User: The target is a putative quinol monooxygenase from Cyanophyceae.

Target sequence: MTVPTMHVVARIVAQAGCEEALRSALLALVEQTRQEPGCIRYDLFQNPADSTEFVTMEEWQDEAAIATHLAGEAVQSALAKCAPLLAKSPEIISYVKISA

Starting antibody Fv, with each chain numbered sequentially: VH: DVQLQESGPSLVKPSQTLSLTCSVTGDSSGSNLWSWIRKFPGNRLEYMGFVFFNGFTYYNPSLKSRISITRDTSKNQYYLDLNSVTTEDTATYYCANDGGRYWGQGTLVTVSA VL: DIVLTQSPATLSVTPGNSVSLSCRASQSIGSLLHWYQQKSHESPRLLIKYASTLMSGIPSRFSGSGSGTDFTLSINSVETEDFGMYFCQQLYDAPFTFGGGTKLEIK

Modelled complex:
């Protein structure tokens, strides 16, 4: 018996010139996040047409795992490092899969 | 264009809480991060902490047990509370945004018996 | 904490001459360094962001260079309005620390 998983897309945009610093901080976050018990998938993407734009595509066991992650030290450390590098507020949206 | 202005008491007694307000006017729609910084006598600057657009806060570990930064987005105001002050907390306090693009004028707070 | 060491502490210059101010970081910070000017009774003013990007409205006689651990703020043909304090700040890791400052004064 399987419980429906939750998906998250986060869009994160660097200030011009901060792309490499943001990439490095987000890669460190990926490494830490993949070790969390409720994390099924956590992948980082960069837009090839706009190097300032990054997206995470995530799958979590349930909403409780997402809430634990967002409150956790890995996200907190990443925000402390990344906050001054961002051009705009991150956009974080949760989804449920509706296709088979 | 954004304007920031600090307000609060200029004199605080030791052991009390220092409470300051940063009032923001102008177009702040692009701002993500609001910081508090202080300048001690002798021109030493110390980064105290920030509040991020989503309410996340960071506090300098040197102040972590004493500092609180909060906000009221409906008033476009940001607040600093520093507990249990001593004479060593005497400084000019600034609020700033966007990694230092805009600063308030600063307010001198003296901690004295 | 990342320590920024600014040198010299005081720099005396005759207007019209050029100067360079140094900021050294205790570890590599890439290019994540800002330069500020603070005149008496004023707030800090951001001159250079990310080591080398001149802020809008700042005179072109100001420039920044460096990466990693060693950074330089240069002022070509110093003007009387340039005297005051200069600070560097790193944005690499919180707390986002400042250097001790360089006082630029008239010779």

Reply: All structures and binding outcomes here are model predictions, not laboratory measurements.

User: The first mutant combines heavy-chain H:Y58W with light-chain L:Y50H. H:Y58 rests on target A80, while L:Y50 touches target Q15 and C18 and hydrogen-bonds to Q15 and the P84 backbone. What happens?

Reply: It scores above the start and becomes the reference, the design that later mutants build on. H:W58 stays on A80, and L:H50 keeps C18 but loses the hydrogen bonds. The H:T57 backbone now bonds to target Q76, and L:D93 meets target K81. The broader tryptophan may cover the helix better, though neither mutation is tested alone.

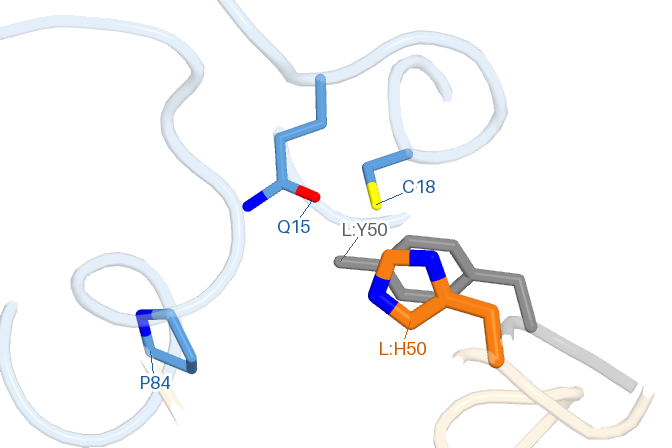
L:Y50H beside Q15, C18 and P84, with the old side chain gray, the new one orange and the target residues blue. Here and below, any dashes link polar atoms that lie close in one sampled model; some don't hold up in repeat predictions, and the text doesn't count them.

User: What about H:N32D, L:S31N and L:A94P? H:N32 starts out touching K88 and hydrogen-bonding to S89 on the target, L:S31 has no steady partner, and L:A94 packs against A80 with a backbone hydrogen bond.

Reply: The modelled interaction gets stronger, so this is the new reference. H:D32 bonds to S89 through its backbone, L:N31 grazes G17, and L:P94 stays on A80 without the bond. H:S31 gains a backbone bond to A87 and contact with K88. Proline may stiffen its loop, and aspartate may suit the nearby lysine, but their shares cannot be separated.

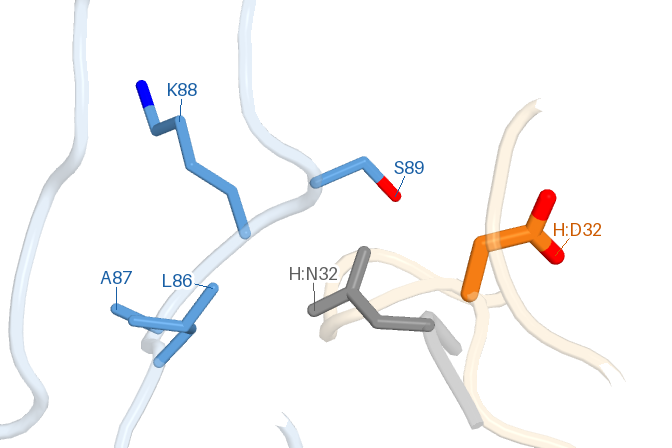
H:N32D with target L86, A87, K88 and S89.

User: Next come H:F53I, L:K49L and L:L91K. H:F53 covers L79, S89, P90 and I92, framework residue L:K49 brushes Q15, and L:L91 lies on P84.

Reply: This mutant is far inferior by the score, and the reference stays. H:I53 only skims S89, L:L49 has no lasting contact, and L:K91 remains on P84. Both the lost aromatic cover and a charge against nonpolar proline are plausible costs.

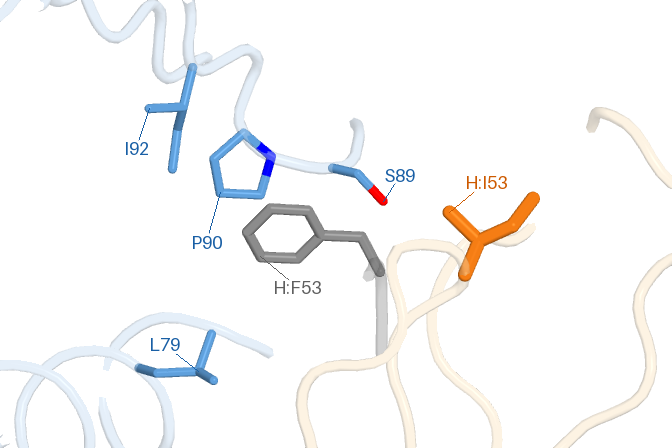
H:F53I with target L79, S89, P90 and I92.

User: And H:S31N, H:F53V and H:F56Y? H:S31 holds A87 and K88, H:F53 spans its patch around P90, and H:F56 lies along Q76, L79 and A80.

Reply: They score far below the reference and are dropped. H:N31 loses steady contact, H:V53 hardly reaches S89, and H:Y56 retains only L79. Valine is probably too short to replace the ring, although all three positions lose contact.

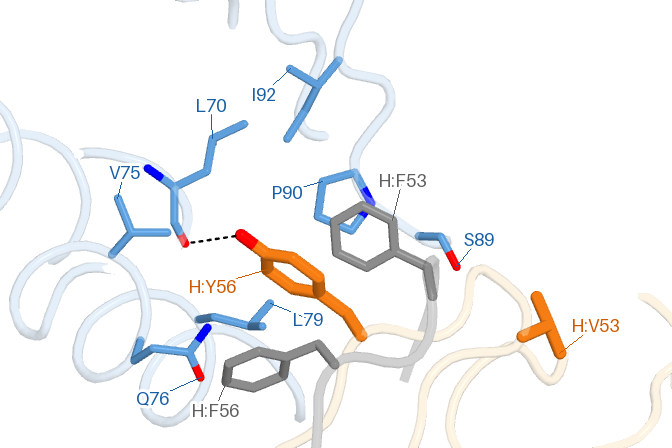
H:F56Y and H:F53V with target L70, V75, Q76, L79, S89, P90 and I92.

User: H:L33, in CDR-H1, sits against A83 and P84. What does H:L33K do?

Reply: The modelled interaction gets much weaker, so leucine stays. Lysine makes only glancing contact with either residue, and H:S31 lets go of A87 and K88. This nonpolar stretch of helix probably offers nothing to compensate for shielding a charge from water.

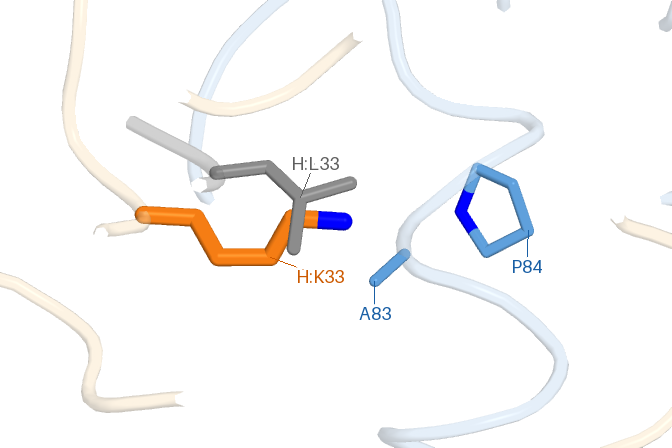
H:L33K with target A83 and P84.

User: How about L:L32F with L:F96P? L:L32 touches L85, and L:F96 touches P84.

Reply: The pair is computed to be unfavorable and is not kept. L:F32 reaches A21 as well as L85, but L:P96 has no steady contact. Removing the ring from P84, or reshaping CDR-L3 with proline, may outweigh the added reach.

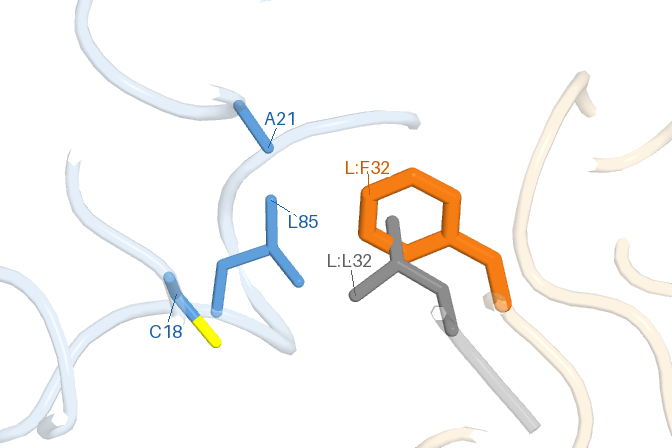
L:L32F with target C18, A21 and L85.

User: Take H:S31Y and H:L33V, where serine meets A87 and K88 and leucine covers A83 and P84.

Reply: The mutant scores below the reference, which stands. H:Y31 spreads over A83, L86, A87 and K88 and bonds to the A83 backbone. However, H:V33 loses P84, and H:F53 slips off L79 and I92. The new contacts apparently do not make up for that nonpolar packing.

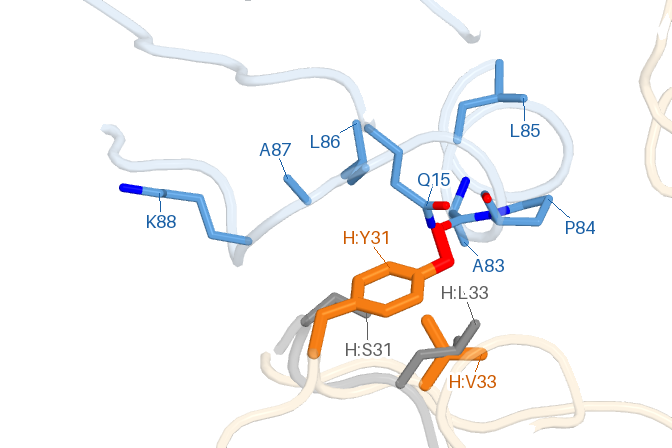
H:S31Y and H:L33V with target Q15, A83, P84, L85, L86, A87 and K88.

User: What follows from H:F56S alone, given the ring's contacts with Q76, L79 and A80?

Reply: It is inferior by the score, so phenylalanine remains. Serine just brushes Q76 and L79, and H:F53 also loses L79. A small polar group likely leaves this helix face uncovered.

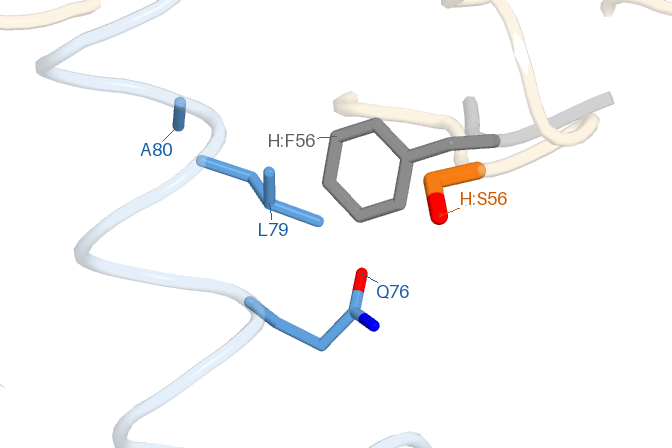
H:F56S with target Q76, L79 and A80.

User: Now consider H:F50W, H:F53Q and L:L32S. H:F50 touches A80 and A83, H:F53 covers the P90 patch, and L:L32 meets L85.

Reply: The modelled interaction gets weaker, and none is carried forward. H:W50 trades A80 for L79 while keeping A83, H:Q53 makes only a backbone bond to S89, and L:S32 loses touch. The two polar replacements probably sacrifice useful packing, leaving the tryptophan's own effect unknown.

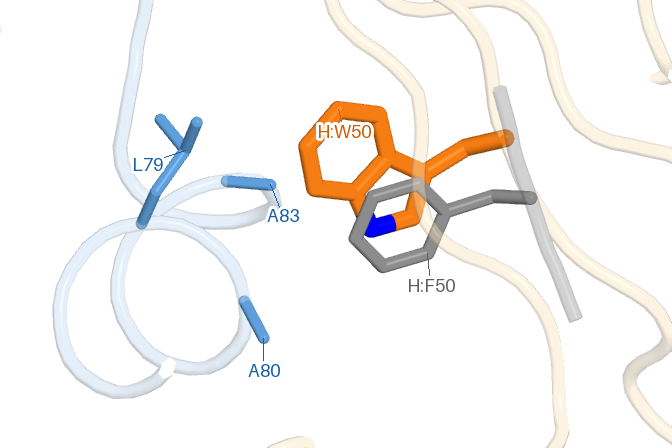
H:F50W with target L79, A80 and A83.

User: And H:G30N with H:F56L? The glycine grazes A87 and K88, while the phenylalanine lines the helix at Q76, L79 and A80.

Reply: Together they are computed to be unfavorable, leaving the reference unchanged. H:N30 is as peripheral as glycine, and H:L56 holds only L79. Being hydrophobic may not be enough at H:56 without a broad ring, though replacing glycine could also strain CDR-H1.

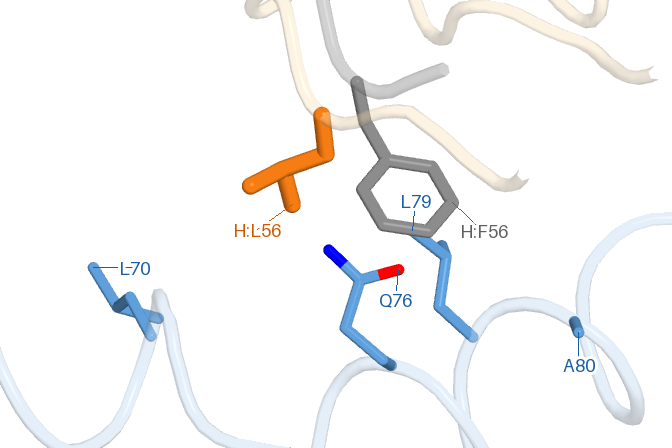
H:F56L with target L70, Q76, L79 and A80.

User: What of L:K49S and L:P94Y? The lysine lightly touches Q15, and the proline rests on A80.

Reply: This mutant scores far below the reference and is set aside. The prediction finds no reliable binding arrangement, so there are no new contacts to interpret. Tyrosine might crowd the helix, but that is a guess, and the framework mutation could matter too.

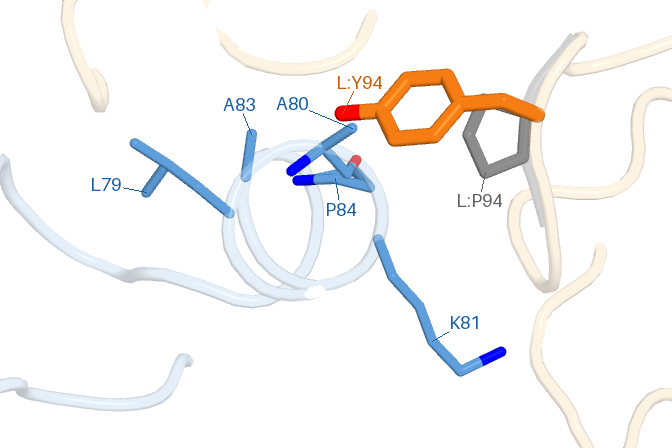
L:P94Y, with the mutant laid onto the reference pose, beside target L79, A80, K81, A83 and P84.

User: L:N31 in CDR-L1 skims G17. How does L:G31, from the mutation L:N31G, compare?

Reply: It scores about level with the reference, which keeps asparagine. Glycine has no steady target contact, suggesting that this side chain at the rim contributes little.

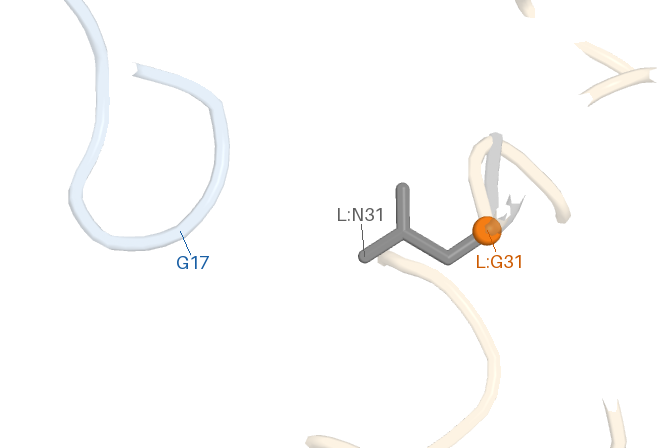
L:N31G with target G17.

User: What about H:D32H, where the aspartate's backbone bonds to S89?

Reply: It is inferior by the score and is not adopted. Histidine touches L86 and S89 and bonds to the L86 backbone, but H:S31 loses A87 and K88, and H:F53 loses L79. The ring may displace its neighbors, and removing the negative charge near K88 may also cost something.

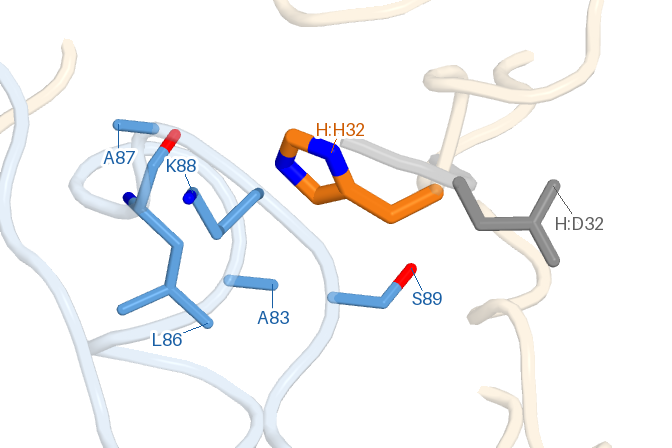
H:D32H with target A83, L86, A87, K88 and S89.

User: H:N54, in CDR-H2, has no steady target contact. What does H:N54R do?

Reply: It is computed to be favorable and becomes the reference. Arginine hydrogen-bonds to the backbone of I92, probably because it is long enough to reach a strand that asparagine cannot. The gain comes even though H:S31 releases A87 and K88 and H:D32 loses its backbone bond to S89.

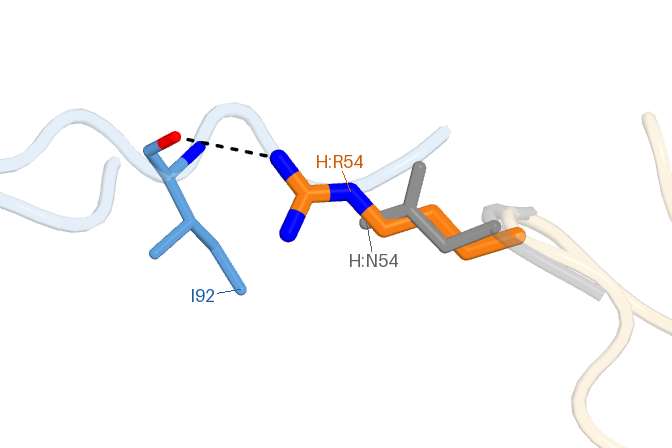
H:N54R with target I92.

User: And H:F52D? That ring sits among A83, L86 and P90.

Reply: The modelled interaction gets far weaker, so H:F52 stays. Aspartate makes no lasting contact, H:F53 loses L79 and I92, and H:R54 loses its bond. A short, charged side chain likely cannot fill this nonpolar site or support the rest of the loop.

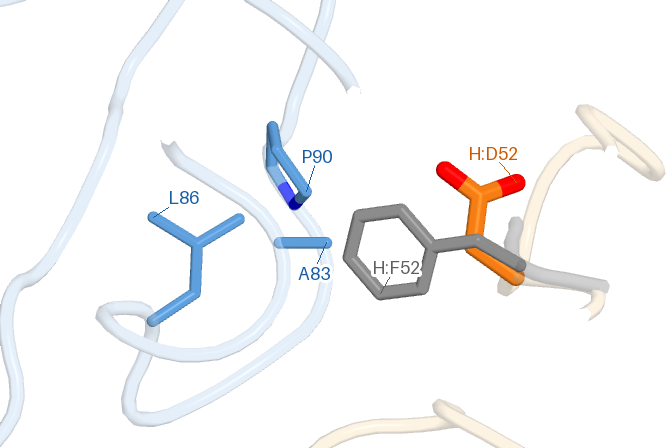
H:F52D with target A83, L86 and P90.

User: How does H:F53L fare, replacing the ring on L79, S89, P90 and I92?

Reply: It scores below the reference and is dropped. Leucine keeps S89 and P90 but misses L79 and I92, and the H:R54 bond disappears. Phenylalanine seems to supply the reach needed to bridge helix and strand.

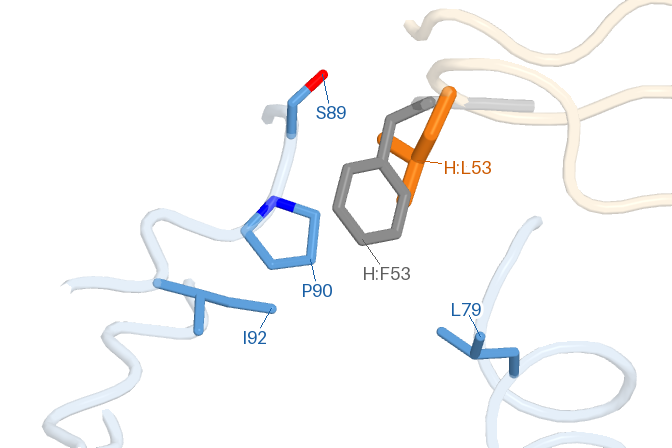
H:F53L with target L79, S89, P90 and I92.

User: Which design is best overall, and what does this target want?

Reply: The best carries H:N32D, H:N54R, H:Y58W, L:S31N, L:Y50H and L:A94P. It scores far above the start, and its interface is predicted with confidence.

Final sequence: VH: DVQLQESGPSLVKPSQTLSLTCSVTGDSSGSDLWSWIRKFPGNRLEYMGFVFFRGFTWYNPSLKSRISITRDTSKNQYYLDLNSVTTEDTATYYCANDGGRYWGQGTLVTVSA VL: DIVLTQSPATLSVTPGNSVSLSCRASQSIGNLLHWYQQKSHESPRLLIKHASTLMSGIPSRFSGSGSGTDFTLSINSVETEDFGMYFCQQLYDPPFTFGGGTKLEIK

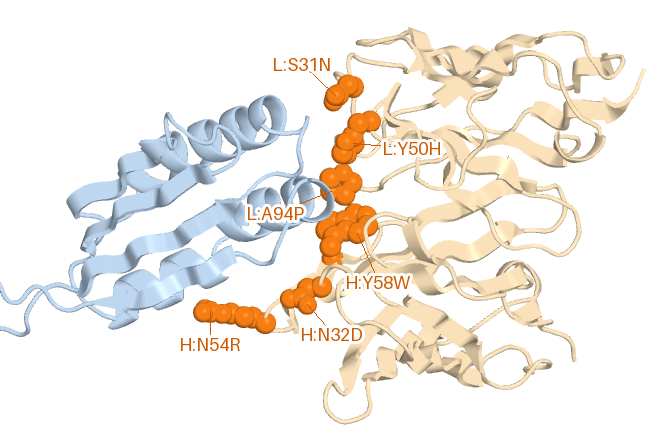
The whole final complex, with the target pale blue, the binder pale orange and side chains that differ from the start as orange spheres.

The predictions favor nonpolar cover over the target's helix from Q76 to L85 and the adjoining strand. Single mutations support phenylalanine at H:52 against A83, L86 and P90, at H:53 between L79 and I92, and at H:56 along Q76 and L79, plus leucine at H:33 on A83 and P84. H:F50, H:W58 and L:P94 around A80, L:L91 and L:F96 on P84, and L:L32 on L85 complete this surface, though their individual roles are untested.

Around that core, the predictions favor polar partners: a long hydrogen-bond donor, H:R54, for the I92 backbone, and aspartate over histidine at H:32, which bonds to S89. The best design also has L:H50 on Q15 and C18, a backbone bond from L:Y92 to K81, and a salt bridge from L:D93 to K81, while L:31 tolerates losing its side chain. The changes to avoid, by these predictions, are charges at H:33 or H:52, smaller side chains in place of the CDR-H2 phenylalanines, and extra contacts at the rim that come at the expense of core packing.